The target was an IPT/TIG domain-containing protein from Gloeobacter kilaueensis.

Target sequence: MTMAVTGVAAIITSGNAFAYSVTSCTPPPPEIPLNPGATITVAGSGLSQTAQVVFNAPFPVGGGLAPFQIVNDSKLIITVPQLSGGAYRIFLSNNKPFGQGYATAQCEGYYQVASPPPGP

Starting minibinder: MTIDELKQMLLRLMRKGRRASRRDRREFERAFRELGEELERSGRLSRRDRFELVSIAGEYRAFVEEMAA

Modelled complex:
């Protein structure tokens, strides 16, 4: 039996959370850290609603917003932002109000991001 | 309520783990929604605040999924 991934937390929907989801992220987390500027392709549903993509390291480490390009409702391209080197989760959120239809989705696993090179 | 207070609420919930009740989770969800709505309505939802709220929501969802496994 194939388990359906219900990737949306119940905390933020008044009704229809399954409309916003991620099915896969390509590449999956590689063993070699990604450099800033690398891309990750997201497949899913409802992705035309995407308003934010974040790279998040657990407390107290930070992270940041990532640039992204919506290709269509099932495909989105993330650009890895310049961050402190480390392991990050990738969360996406839609553009709905926090009280009405707000939803999140995620890429599976932790993505290693390379430290930026030393400055000039 | 501040975003830092919401983070602390999430941390307390996560420390309970499987002992967190449905009431505990509903209280967190309500706090998240109310803070997010207030920041949106007041125009005080900065870029930093958006990052923080998305991160909090994502971590909460991951916690709930882990507990359901």
């Amino acid at each position: 039996m194939t388990m359906a991934v219900t990737g949306v937390a119940a905390i933020i929907t008044s009704g229809n959370a399954f409309a916003y989801s991620v099915t896969s992220c390509t590449p999956p987390p590689p063993e070699i850290p990604l450099n800033p500027g690398a891309t990750i392709t997201v497949a899913g549903s409802g992705l035309s609603q995407t308003a934010q993509v974040v790279f998040n390291a657990p407390f107290p480490v930070g992270g940041g917003l990532a640039p992204f390009q919506i290709v269509n409702d099932s495909k989105l391209i993330i650009t890895v932002p310049q961050l402190s080197g480390g392991a990050y989760r990738i969360f996406l959120s839609n553009n709905k109000p926090f009280g009405q239809g707000y939803a999140t989705a995620q890429c599976e696993g932790y993505y290693q991001v390379a430290s930026p090179p030393p400055g000039p | 309520m501040t975003i830092d207070e919401l983070k602390q609420m999430l941390l307390r919930l996560m420390r309970k783990g499987r002992r967190a009740s449905r009431r505990d989770r509903r209280e967190f969800e309500r706090a998240f929604r109310e803070l997010g709505e207030e920041l949106e309505r007041s125009g005080r939802l900065s870029r930093r605040d958006r990052f923080e709220l998305v991160s909090i929501a994502g971590e909460y969802r991951a916690f709930v999924e882990e507990m359901a496994a």

All structures and binding effects here were computed, not measured, and could be mistaken.

## Design 1: K7W, F32I, G36V

On the binder's second helix, F32 packed against target I12, F98 and Y102, and G36 grazed F98. K7, on the first helix, made no steady contact. Predicted binding by this variant fell far behind that of the starting design. No reliable complex emerged. A lost aromatic ring or crowding near target F98 could have been responsible.

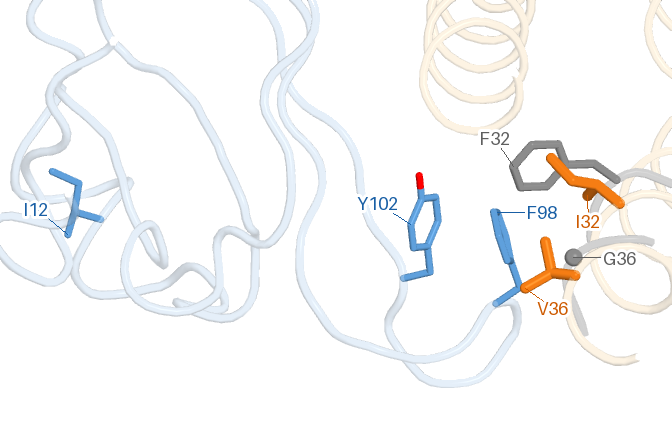
F32I and G36V beside target I12, F98 and Y102, with old side chains gray, new ones orange and target residues blue. Here and below, any dashes link polar atoms that lie close in one sampled model; the text follows the consensus of the predictions, so the two can differ.

## Design 2: E40N

Binder E40, on the second helix, lay against target F98 and hydrogen-bonded to its backbone. Under E40N, the interface was predicted to weaken. The asparagine made no steady contact, and binder R33 and E37 let go of target G99. The shorter side chain probably could not reach the loop.

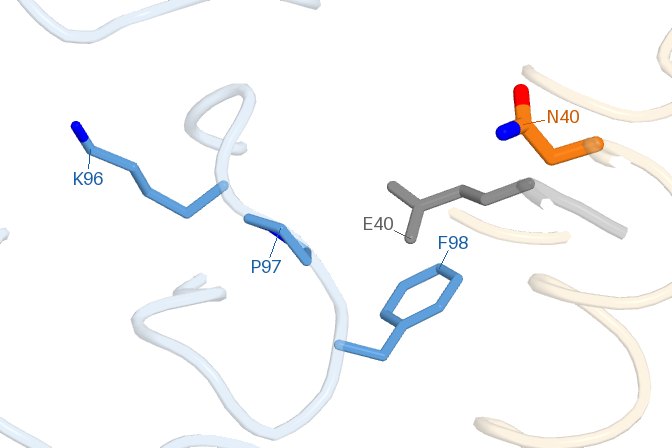
E40N with target K96, P97 and F98.

## Design 3: E29L, A57E, E65R

All three binder residues only brushed the target: E29 at I11, A57 at Y102 and T104, and E65 at V8 and Q106. Placed in the running best, the mutations seemed unfavorable to predicted binding. L29 found no partner, E57 hydrogen-bonded to target T104, and R65 formed a salt bridge with target E108. The binder shifted, however, and lost contacts with target F98 and G99, which may have outweighed the gains.

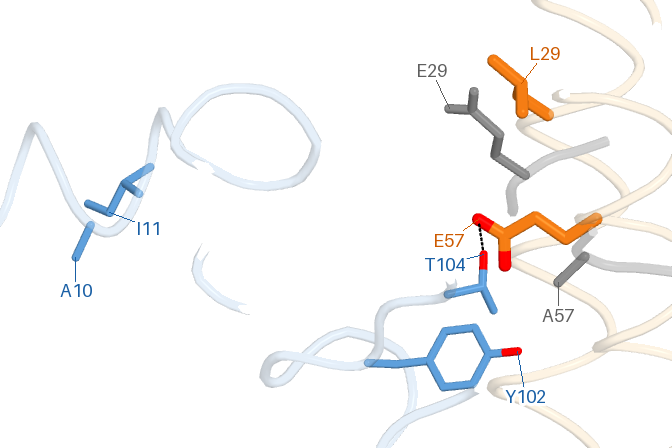
A57E and E29L with target A10, I11, Y102 and T104.

## Design 4: F32Y, G58S, E65D

Binder F32 rested on target I12, F98 and Y102. On the third helix, G58 skimmed target F91 and T104, and E65 skimmed V8 and Q106. Taken together, the mutations appeared to strongly disfavor binding in the model. Without a trustworthy complex, the cause remained unclear.

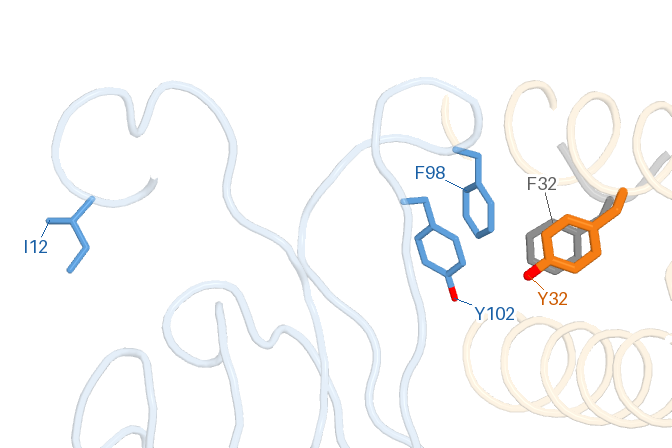
F32Y beside target I12, F98 and Y102.

## Design 5: F51H

Binder F51, on the third helix, covered target strand residues V54, G63, G64 and L65. The F51H variant was predicted to lose affinity. Histidine kept this packing except at G63, and binder E37 lost its hydrogen bond to target G99. A polar ring likely suited this nonpolar patch poorly.

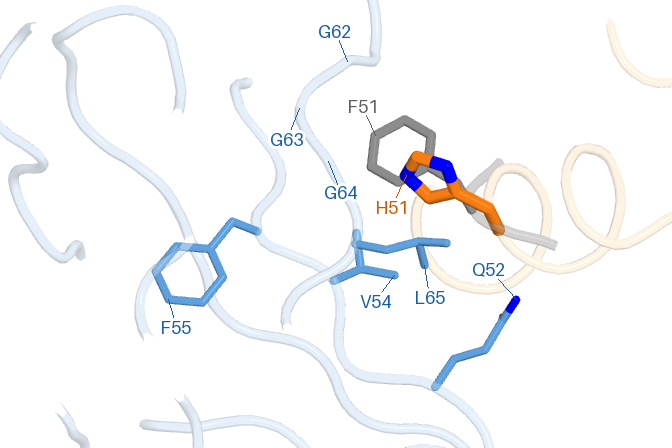
F51H over target V54, G63, G64 and L65.

## Design 6: E65V

Binder E65 had only glancing contact with target V8 and Q106. Predicted binding by the E65V variant resembled that of the running best, which was kept. Valine made no steady contact, suggesting that the glutamate had contributed little.

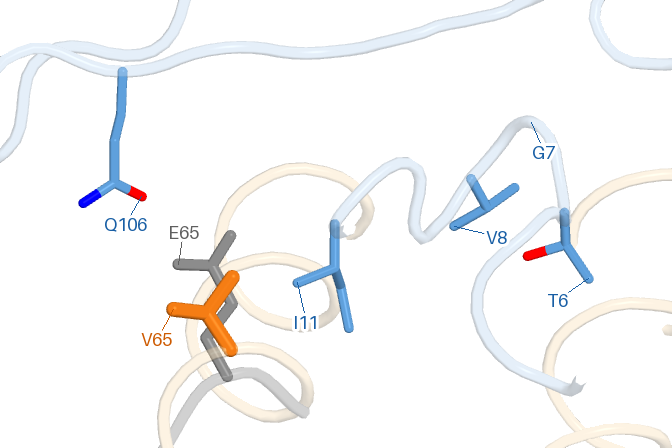
E65V near target V8, I11 and Q106.

## Design 7: V54I

The binder's V54, on the third helix, sat against the target's Q52, V54 and S93. Under V54I, the modelled interface became much weaker. Isoleucine touched the same residues, but binder E37 lost its hold on target F98 and G99. Perhaps the extra carbon disturbed a close fit, though the contacts hardly explained so large a drop.

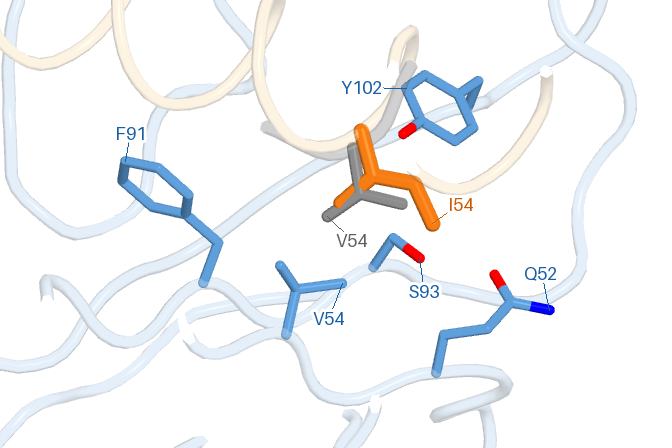
Binder V54I against target Q52, V54 and S93.

## Design 8: E29N, F32Y, E37N

Binder E29 grazed target I11, F32 packed on I12, F98 and Y102, and E37 lay on F98 and G99, hydrogen-bonding to the G99 backbone. In the running best, these mutations seemed to work against predicted binding. N29 stayed peripheral, and Y32 gave up target I12 but hydrogen-bonded to Y102. N37 touched only target F98. Losing G99 was a plausible cost, but no mutation was isolated.

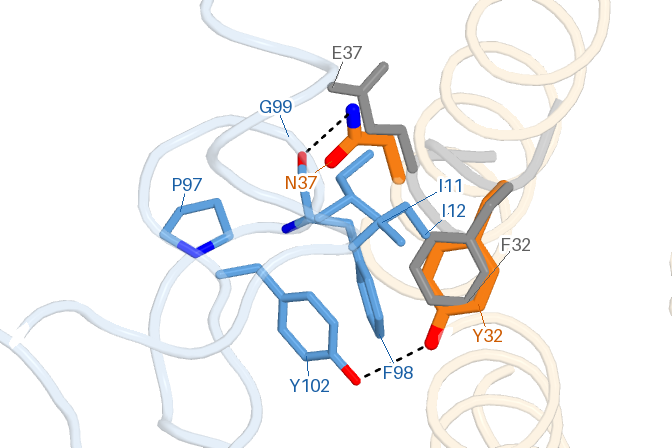
F32Y and E37N with target I12, F98, G99 and Y102.

## Design 9: E59D

Binder E59, on the third helix, hydrogen-bonded to target N56 and packed against F91. Taken on its own, E59D appeared to disfavor predicted binding heavily. Aspartate kept the hydrogen bond but left F91, and the second helix lost contacts with target G99 and Y102. Holding N56 with a shorter side chain may have pulled the binder out of position.

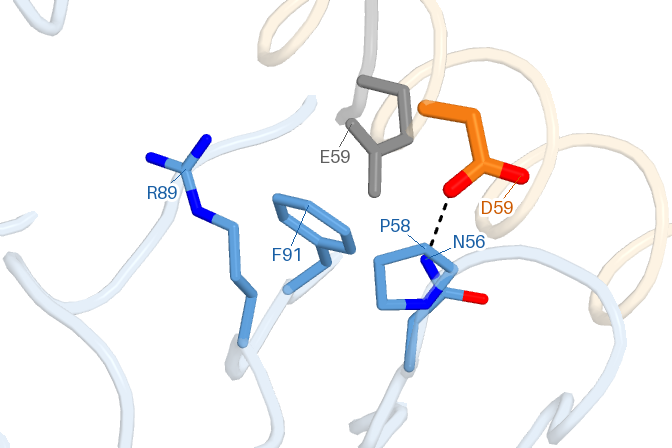
E59D with target N56, R89 and F91.

## Design 10: E37S

Binder E37 packed on target F98 and G99 and hydrogen-bonded to the G99 backbone. The E37S variant was predicted to gain affinity and became the running best. Serine shed the packing but kept the hydrogen bond, while binder E40 gained contact with target P97. A small, uncharged side chain probably let the loop settle more comfortably.

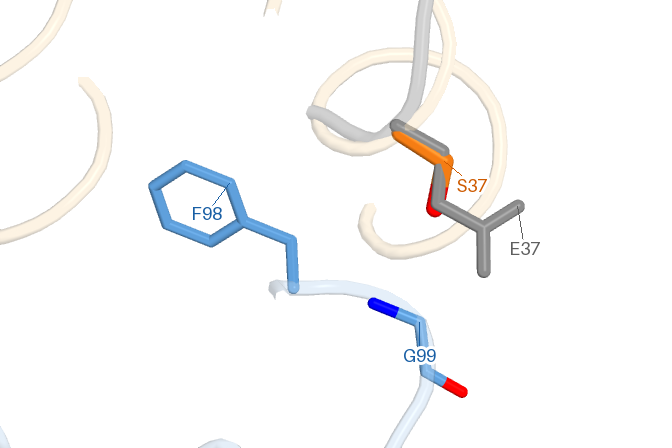
E37S beside target F98 and G99.

## Design 11: R33Y, S37Q, A57K

Binder R33 touched target G99, S37 hydrogen-bonded to the G99 backbone, and A57 now packed on Y102. Predicted binding by this variant trailed that of the running best. Y33 spread over target F98, G99 and Y102, Q37 bonded to the F98 backbone, and K57 bonded to T104. However, binder E40, R47 and V54 lost packing, possibly because the added bulk displaced them.

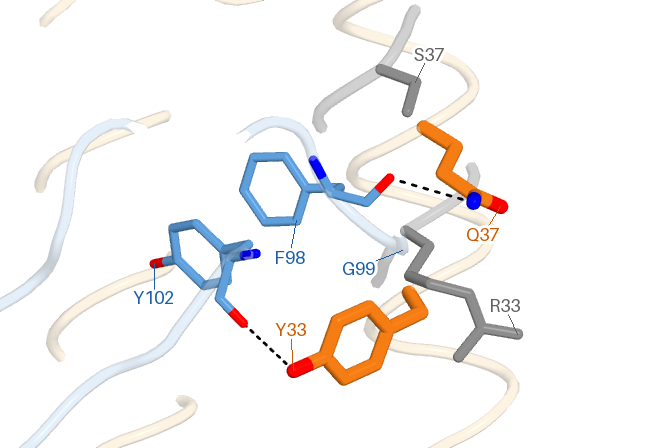
R33Y and S37Q with target F98, G99 and Y102.

## Design 12: E40F

Binder E40 packed on target P97 and F98 and hydrogen-bonded to the F98 backbone. Under E40F, the interface was expected to become far weaker. Phenylalanine made no steady contact, and binder R33, S37 and L45 also lost contacts with that loop. The ring could not replace the backbone hydrogen bond, which likely anchored this region.

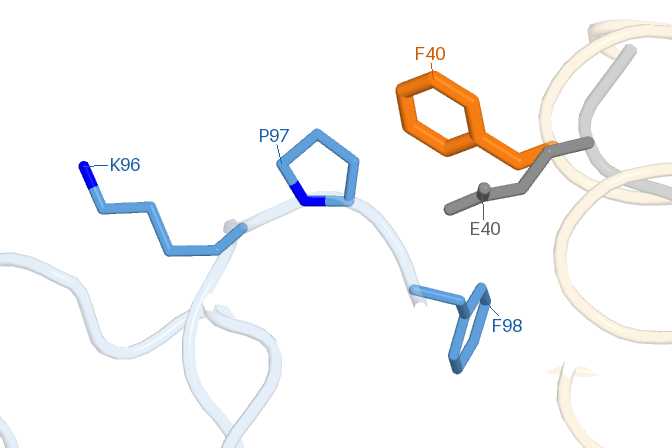
E40F with target K96, P97 and F98.

## Design 13: R33Y, F51A, A57K

Binder R33 touched target G99, A57 touched Y102, and F51 covered V54, G63, G64 and L65. Placed in the running best, this set seemed favorable to predicted binding and was carried forward. Y33 packed on target F98 and G99, and K57 on Y102 and T104. A51 retained target L65, and the backbones of binder A51 and R47 hydrogen-bonded to target Q52. Removing the ring may have let the helix approach that strand. Design 11 shared R33Y and A57K, so the difference lay in F51A, in keeping S37, or in both.

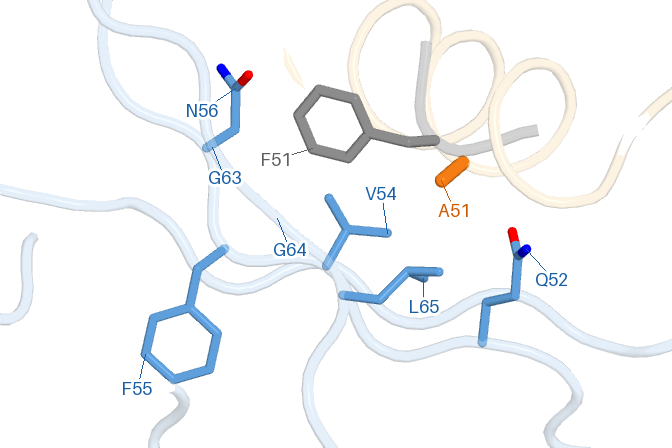
F51A near target Q52, V54, G63, G64 and L65.

## Design 14: F32Y, A51M, A62L

Binder F32 packed on target F98 and Y102, A51 touched L65 and bonded to Q52 through its backbone, and A62 grazed R89 and Q106. Together, the mutations appeared to favor binding in the model, and all entered the running best. Y32 added a hydrogen bond to target Y102. M51 kept the Q52 bond while regaining target V54 and G64, and L62 packed on target R89 and F91. Fuller nonpolar packing probably helped, though no mutation could be credited alone, and F32Y had also appeared in two poorer designs.

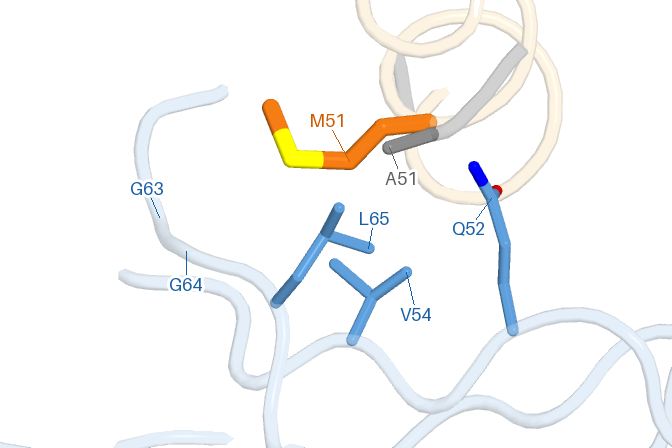
A51M with target Q52, V54, G64 and L65.

## Design 15: L62F

Binder L62, on the third helix, rested on target R89 and F91. The L62F variant was expected to lose affinity. Phenylalanine kept R89 but lost F91, suggesting that a flat, rigid ring fitted there less well than leucine.

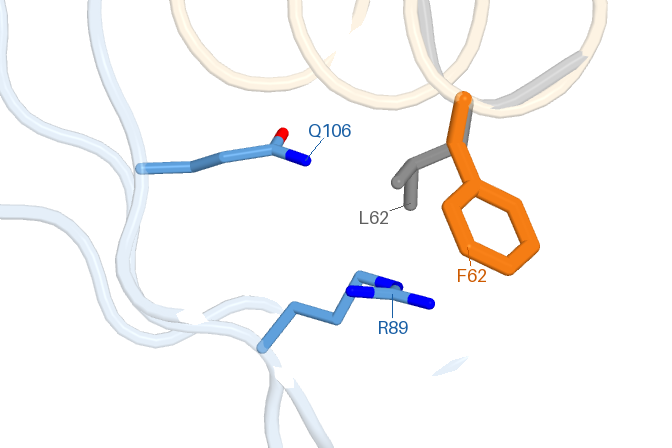
L62F near target R89 and Q106, with the old binder laid onto the new pose.

## Design 16: Y33T, R50W, K57V

Binder Y33 packed on target F98 and Y102, R50 on Q52, and K57 on T104. Predicted binding by this variant lagged far behind that of the running best. No dependable complex was obtained. Two β-branched residues may have strained the helices, or tryptophan may have crowded target Q52.

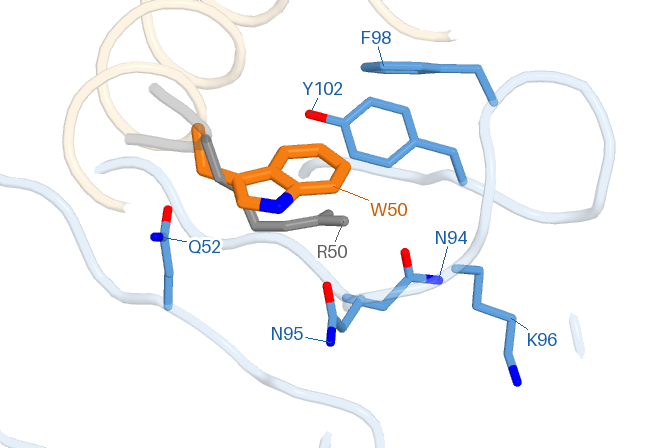
R50W with target Q52, N94 and F98.

## Design 17: L11V, E40Y, R48L

Binder L11 and R48 had no steady target contact, while E40 touched target P97 and hydrogen-bonded to the F98 backbone. Under these mutations, the predicted interface weakened. V11 and L48 stayed clear of the target. Y40 kept P97 but lost the hydrogen bond, and binder R61 lost its bond to target T104. The earlier substitutions at position 40 made E40Y the likeliest cause.

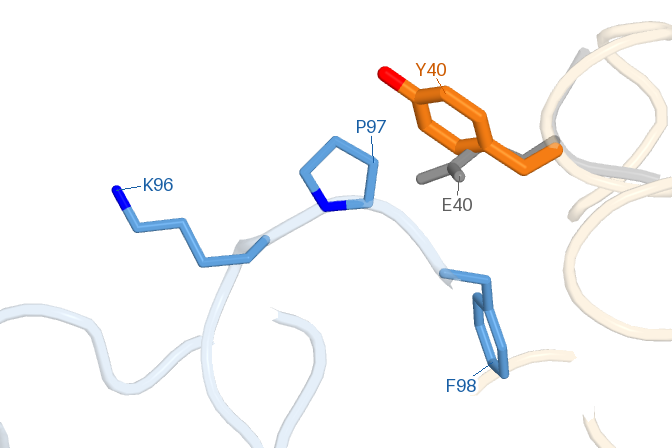
E40Y with target K96, P97 and F98.

## The overall best design

Design 14 ranked highest, with a confidently modelled interface and predicted binding far better than at the start. It carried F32Y, R33Y, E37S, F51M, A57K and A62L.

Final sequence: MTIDELKQMLLRLMRKGRRASRRDRREFERAYYELGSELERSGRLSRRDRMELVSIKGEYRLFVEEMAA

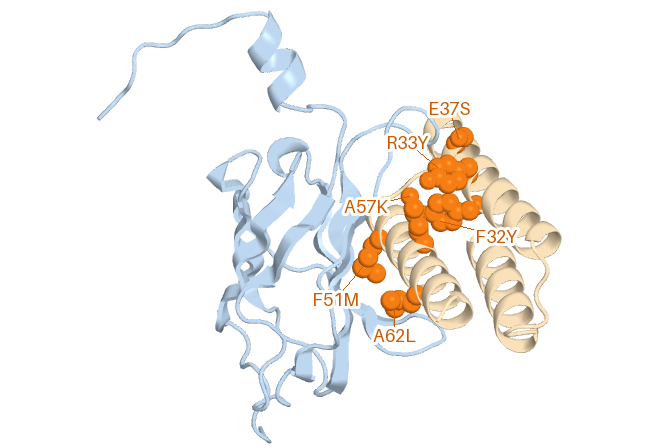
The final complex, with the target pale blue, the binder pale orange and side chains that differ from the start as orange spheres.

## What the target wants

The predictions favored a binder that held both the target's P97–Y102 loop and its neighboring strands. At the loop, binder Y32, Y33, L45 and L53 surrounded target F98 with aromatic and aliphatic side chains. Position 40 favored glutamate, able to reach the F98 backbone, and position 37 favored a small serine.

Along the strands, the predictions favored valine at binder position 54 and glutamate at 59, which bonded to target N56 alongside binder S55. Methionine at 51 and leucine at 62 supplied flexible nonpolar packing, and binder K57 and R61 met target T104, although M51, L62 and K57, like the tyrosines, arrived only in combinations.

The predictions argued against asparagine or aromatic rings at binder position 40, histidine at 51 and phenylalanine at 62. Even a one-carbon change, as in V54I or E59D, was computed to be very costly, and new polar contacts did not appear to compensate for a looser hold on the target's F98 loop.